# Nanobody designs against a Streptomyces antibiotic biosynthesis monooxygenase

Target sequence: MEFIQIIDYETTQPEAVQALGERFRKEQEGVPGGPSRVMWLHDRDNPDRYVTLLEFPSYEEAMANSGRPEVQEFAARMTELCSREPVFSNCDLRERMER

Starting nanobody, numbered sequentially along the chain: QVQLVESGGGSVQAGGSLRLSCAASGQLDSVFAMGWFRQAPGKEREGVAALLTDSGETYYADSVKGRFTVSLDNAKNTVYLQMNSLKPEDTALYYCAAFSGPPRRSGKSALTIYWGQGTQVTVSA

Here is the predicted structure of the unmutated complex.
Amino acid sequence: MEFIQIIDYETTQPEAVQALGERFRKEQEGVPGGPSRVMWLHDRDNPDRYVTLLEFPSYEEAMANSGRPEVQEFAARMTELCSREPVFSNCDLRERMER
Amino acid sequence: QVQLVESGGGSVQAGGSLRLSCAASGQLDSVFAMGWFRQAPGKEREGVAALLTDSGETYYADSVKGRFTVSLDNAKNTVYLQMNSLKPEDTALYYCAAFSGPPRRSGKSALTIYWGQGTQVTVSA
């Protein structure tokens, strides 16, 4: 079952977050695994709040991703840029509809 | 609310072996992964080896595959890093980390990362 991970965080350093993300994506080019889709959202009402949506083919793929040392290092660096601990929500995708 | 204490560092000649330990205590129920990181002088910290606490699956950086083995002793709440065939480039301060909070199959939680103080490994040519 397709798995969606929602990462809810706050940062006062969004440019540093963007740079870290760009570096990580470049390092991951050609590496198998990882999320099949990533969306980066900015909260319109809370200027420091951002949401990242990660799509994985399964929970097992997401857990395997979280075990990779380079992903753990990325998570640690992201957390250091946050003004609070990021909050994760783990969801099974129940339905996708397109208009 | 998780404490990590590393030990087992030291000096060894190239080709030698060391075993690092990371004793974990405190509120361990929500720890889903543990890992070893290292930082050499003048270099960025890098992840070295990790395991998932529920499945026991292990993962390694390419630079250490086949030489290092990470394991968990649940009875002692201790994570080990067995380092064989050590090279001078393995010289670094080694840290243990515990990843707490997310990703259960379902649910919501904050990600908290707990760090040990580090233990030095020095490999002479």

All structures and effects here were computed, and none was confirmed by experiment.

## Arginine in place of Tyr59

With arginine in place of the binder's Tyr59, predicted recognition was far poorer than in the starting design. This CDR2 tyrosine had rested against the target's Ala64, Gly67, Arg68 and Pro69, and the variant had no reliable pose. A flat ring probably suits that patch better than a flexible, charged chain.

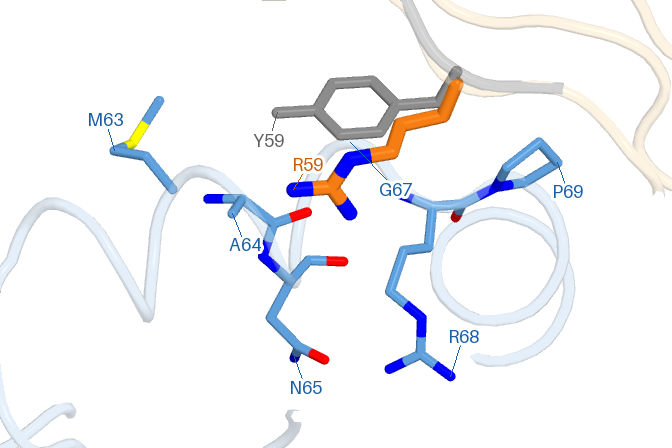
Arginine (orange) in place of Tyr59 (gray), overlaid on the earlier pose near target residues (blue) including Gly67, Arg68 and Pro69. Only one of the repeated predictions is pictured each time, with dashes for its possible hydrogen bonds; the description keeps to bonds found in a majority of the models.

## Alanine in place of Gly107

Alanine in place of Gly107 in CDR3 left the binder likely much looser than the incumbent, still the starting design. Glycine's backbone hydrogen bond with target Asn90 gave way to glancing contacts with Phe88 and Ser89, and binder Arg105 left the target's own Tyr59. The loop may need glycine's conformational freedom here.

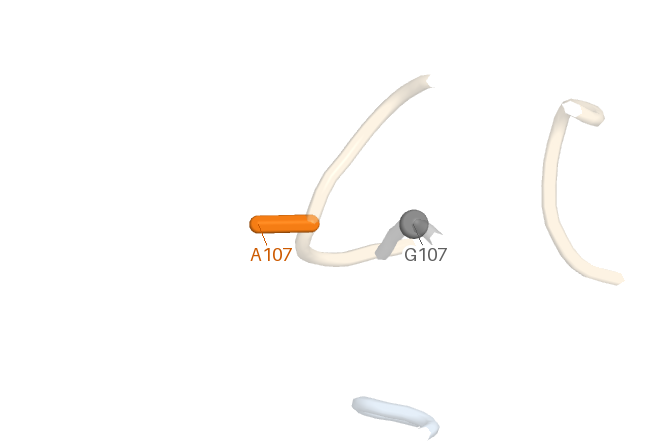
Alanine in place of Gly107, with no target residue close enough to draw.

## Serine in place of Lys108

Serine in place of Lys108 in CDR3 favored predicted binding, and this design became the incumbent. Lysine had leaned on target Val87, whereas serine touched and hydrogen-bonded to Ser89. Binder Arg104 also gained a backbone hydrogen bond to target Tyr59. A small polar side chain seemed to fit this strand better.

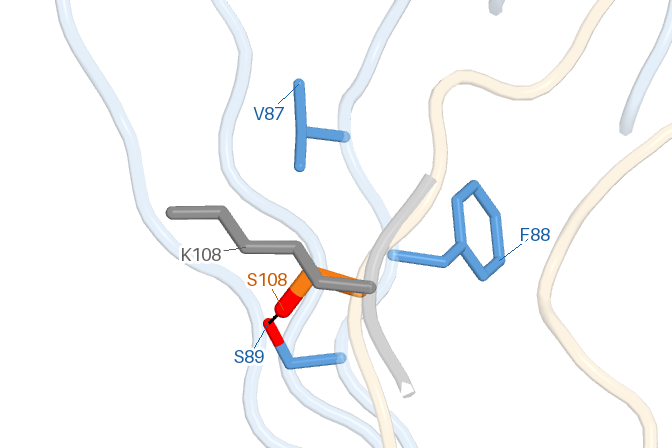
Serine in place of Lys108, beside target Val87, Phe88 and Ser89.

## Arginine in place of Ser109

Given arginine in place of Ser109, the binder was expected to bind less strongly. The backbone hydrogen bond with target Phe88 survived, but binder Pro102 lost Phe88 and Arg104 lost its bond to target Tyr59. The long side chain added no contact and may have unsettled CDR3.

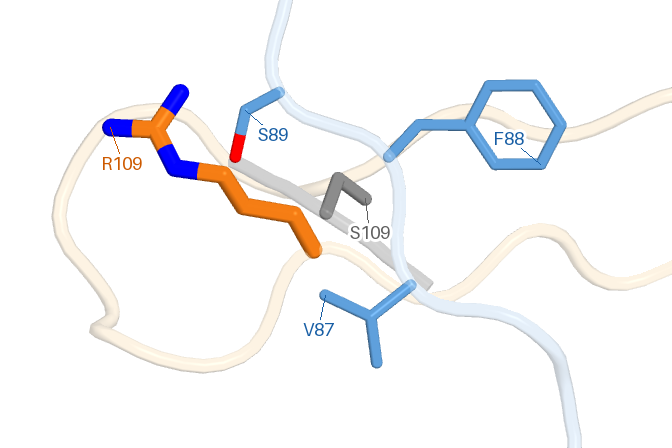
Arginine in place of Ser109, near target Val87, Phe88 and Ser89.

## Asparagine in place of Gly107

In the variant with asparagine in place of Gly107, modelled recognition was poorer. The bond to target Asn90 disappeared, as did contacts from binder Pro102, Arg104 and Ser108, although Ser109 engaged target Phe88 more closely. As with alanine, adding a side chain apparently disrupted the backbone pairing.

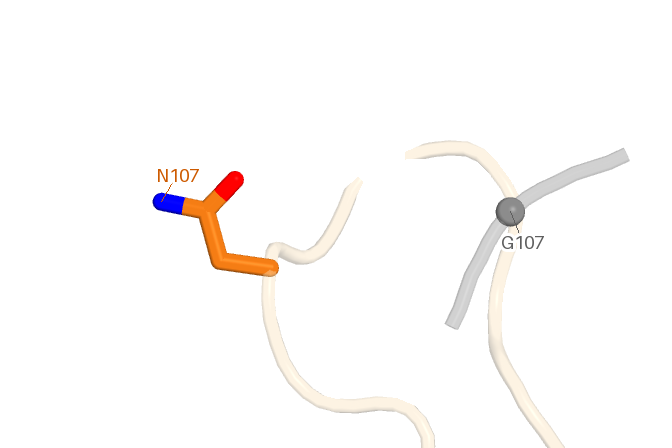
Asparagine in place of Gly107, with the old binder overlaid on the new pose and no target residue near enough to show.

## Valine in place of Thr53

Valine in place of Thr53 gave a binder likely on par with the incumbent, which stayed. Neither residue at this CDR2 position made lasting contact with the target, so exchanging a hydroxyl for a methyl probably mattered little.

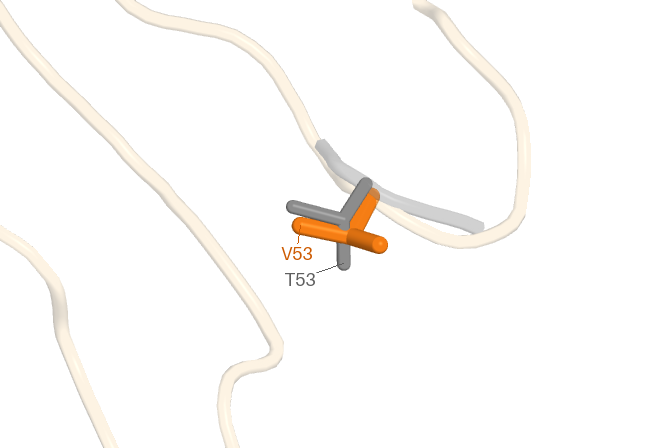
Valine in place of Thr53, with no target residue within drawing range.

## Lysine in place of Ser109

Lysine in place of Ser109 disfavored predicted binding. Again the backbone bond with target Phe88 held while other contacts went: binder Arg104 with target Tyr59, Gly107 with Asn90, and Ser108 with Ser89. Both long, positive side chains thus seemed to cost the surrounding loop its fit.

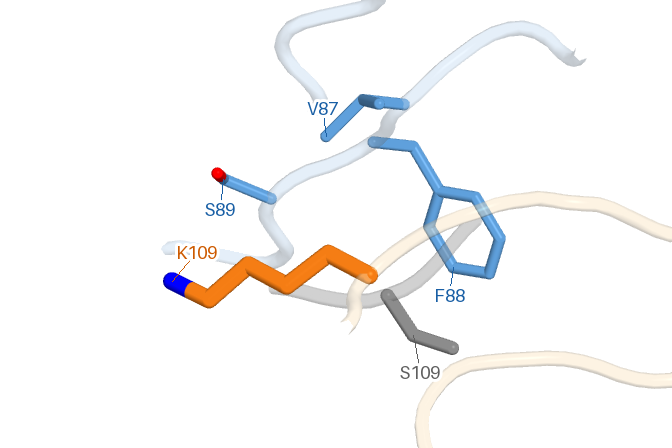
Lysine in place of Ser109, alongside target Val87, Phe88 and Ser89.

## Phenylalanine in place of Leu52

With phenylalanine in place of Leu52, the binder was predicted to bind far less strongly. The CDR2 leucine had nestled against target Met63 and Gly67, and the variant could not be placed with confidence. Both residues are hydrophobic, so the larger, rigid ring may simply not have fitted.

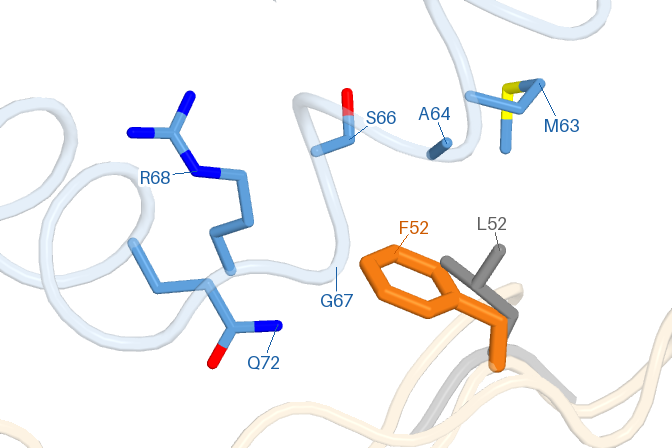
Phenylalanine in place of Leu52, overlaid on the earlier pose near target Met63, Gly67 and Gln72.

## Methionine in place of Leu111

In the design with methionine in place of Leu111, computed recognition roughly equalled the incumbent's, and the mutation was not kept. Both residues at this CDR3 position formed a backbone hydrogen bond with target Pro86 and lay against Phe88. A similarly sized nonpolar chain apparently did the same job.

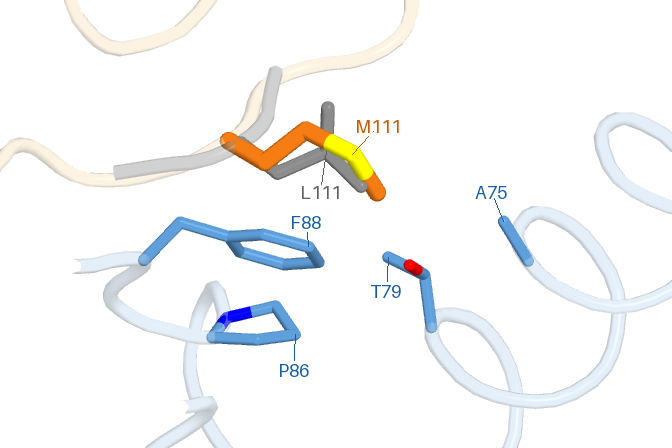
Methionine in place of Leu111, among target Ala75, Thr79, Pro86 and Phe88.

## Leucine in place of Phe32

Leucine in place of Phe32 made the binder likely far looser. Either residue at this CDR1 position touched target Met63, so the contacts do not explain the drop. The ring might help support the neighboring loops.

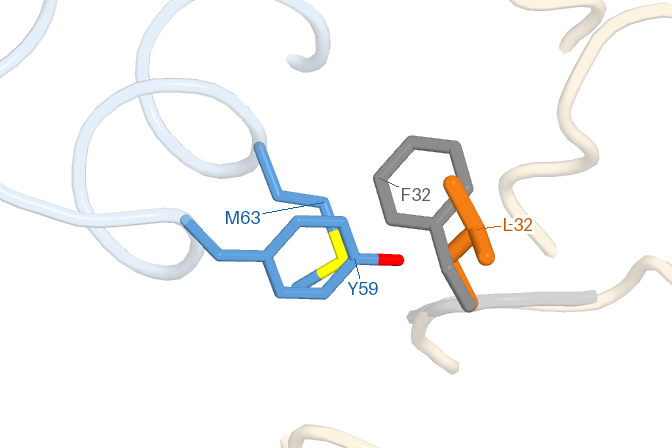
Leucine in place of Phe32, near target Tyr59 and Met63, with the old binder overlaid on the new pose.

## Lysine in place of Leu111

Lysine in place of Leu111 strongly disfavored modelled binding. Leucine had engaged target Pro86 and Phe88, but the variant yielded no trustworthy pose. Since methionine was tolerated, the likely problem was putting a charge into a hydrophobic site.

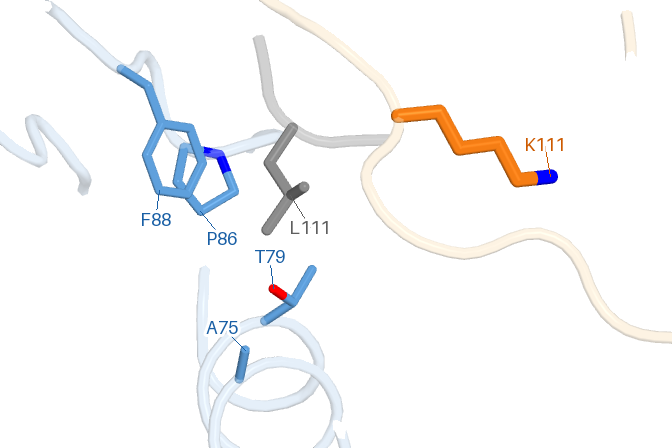
Lysine in place of Leu111, by target Ala75, Thr79, Pro86 and Phe88.

## Isoleucine in place of Phe99

Carrying isoleucine in place of Phe99, the binder was expected to bind much less strongly. The CDR3 phenylalanine had pressed against Gln72 on a target helix, and without it the pose became uncertain. A shorter, branched side chain probably could not replace the ring's broad face.

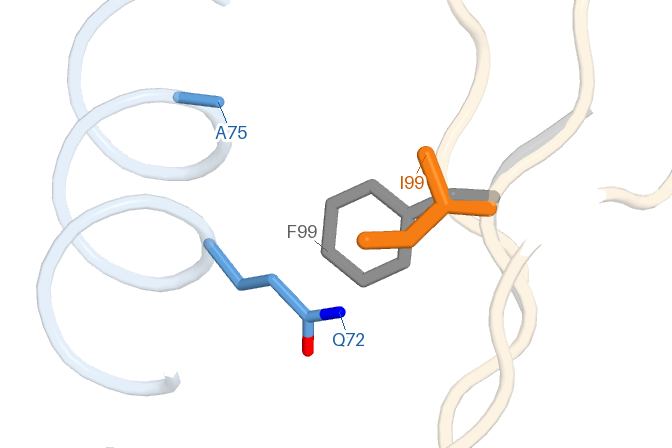
Isoleucine in place of Phe99, overlaid on the earlier pose beside target Gln72 and Ala75.

## Glycine in place of Ser109

With glycine in place of Ser109, predicted recognition improved, and this design, which retained Ser108, became the incumbent. The backbone bond with target Phe88 was unchanged, and no new contact explains the gain. Together with the arginine and lysine results, it suggests that this position pairs best with the target's strand when no side chain intrudes.

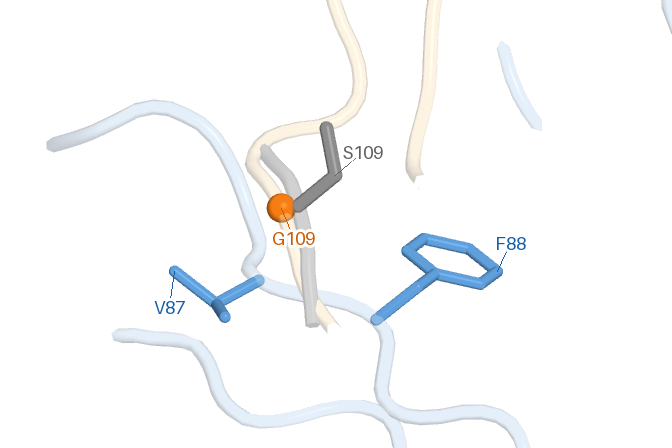
Glycine in place of Ser109, next to target Val87 and Phe88.

## Leucine in place of Gly101

Leucine in place of Gly101 left the binder likely about as tight as the incumbent, which stayed. This CDR3 position, previously out of steady contact, now reached target Phe88. However, binder Pro102 lost Phe88, Gly107 lost Asn90 and Ser108 lost Ser89, so gains and losses plausibly cancelled.

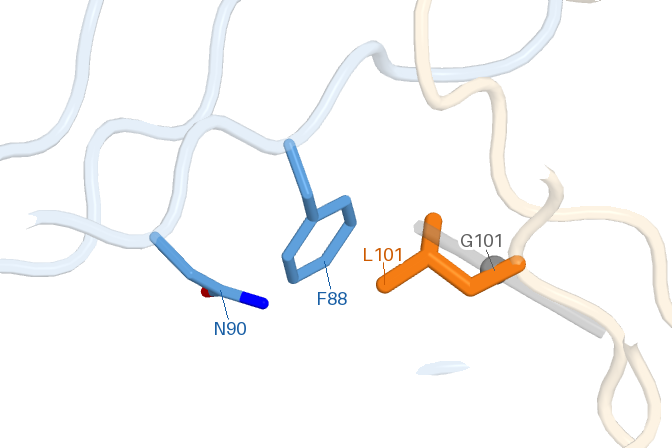
Leucine in place of Gly101, near target Phe88 and Asn90.

## Lysine in place of Thr112

Lysine in place of Thr112 in CDR3 was about neutral for predicted binding and was not carried forward. A salt bridge replaced the hydrogen bond to target Glu85, while binder Arg104 gained contact with target Tyr59 and Ala110 left Glu85. Trading one polar link for another apparently brought little.

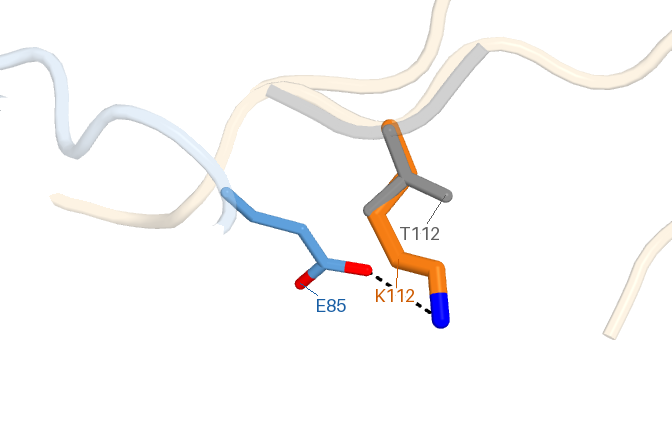
Lysine in place of Thr112, beside target Glu85.

## Valine in place of Ala110

With valine in place of Ala110, the binder was predicted to bind about as strongly, so the incumbent stood. Both residues at this CDR3 position touched target Glu85, and binder Ser108 regained a hydrogen bond to Ser89. There seemed to be room for extra bulk, but little reward.

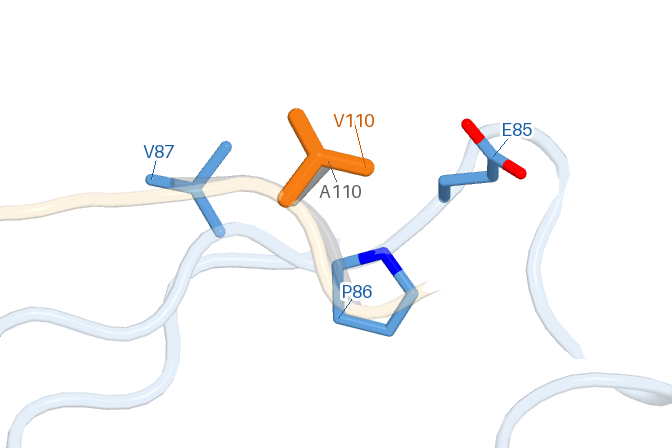
Valine in place of Ala110, near target Glu85, Pro86 and Val87.

## Leucine in place of Ser108

In the variant with leucine in place of Ser108, computed recognition was poorer than the incumbent's. Leucine touched both target Val87 and Ser89, where serine had touched only Ser89, so broader contact did not help. Serine had now outdone both lysine and leucine, suggesting that this spot prefers something small and polar.

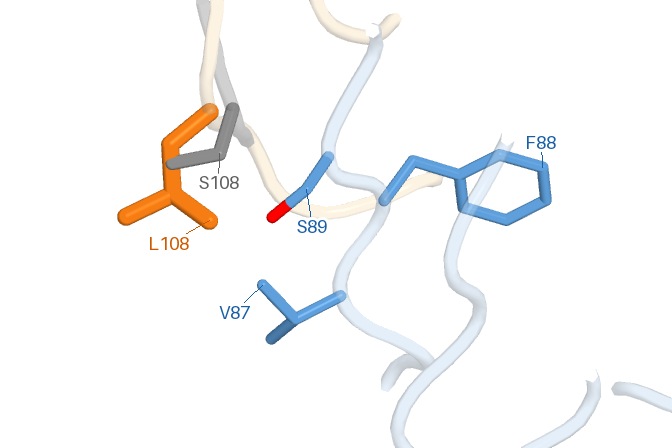
Leucine in place of Ser108, against target Val87, Phe88 and Ser89.

## What this target wants from a binder

The best design carried serine in place of Lys108 and glycine in place of Ser109. It had a confidently modelled interface and was predicted to bind better than the starting nanobody.

Its sequence: QVQLVESGGGSVQAGGSLRLSCAASGQLDSVFAMGWFRQAPGKEREGVAALLTDSGETYYADSVKGRFTVSLDNAKNTVYLQMNSLKPEDTALYYCAAFSGPPRRSGSGALTIYWGQGTQVTVSA

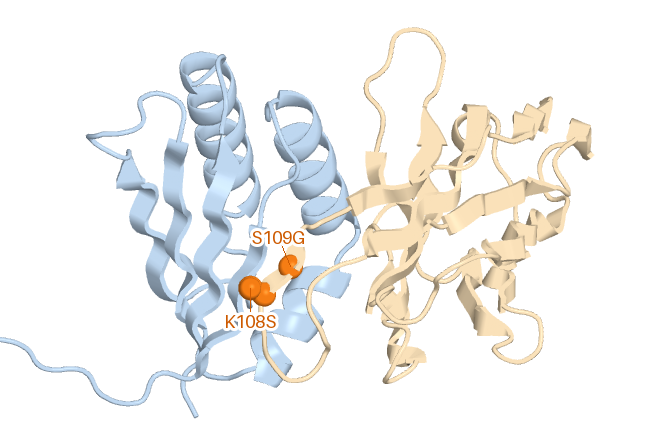
The whole final complex, with the target pale blue, the binder pale orange and the changed side chains as orange spheres.

The predictions favor a CDR3 that pairs backbone to backbone with the target: Gly107 with target Asn90, Gly109 with Phe88, and Leu111 with Pro86. They favor glycine at binder positions 107 and 109, serine at 108, and leucine or methionine at 111. Binder positions 110 and 112, facing target Glu85, were more forgiving.

Against the target's helices, the predictions favor keeping the binder's aromatic Phe32, Tyr59 and Phe99, along with the aliphatic Leu52. The framework also made contacts, though none was tested by mutation: binder Glu44 formed salt bridges with target Arg23 and Arg77, Arg45 did so with Glu73 and Glu80, and Phe37 and Trp115 added packing.

The predictions argue against side chains at binder position 107, bulk at 108, long positive residues at 109, lysine at 111, phenylalanine at 52, and removing any of the three aromatic loop residues.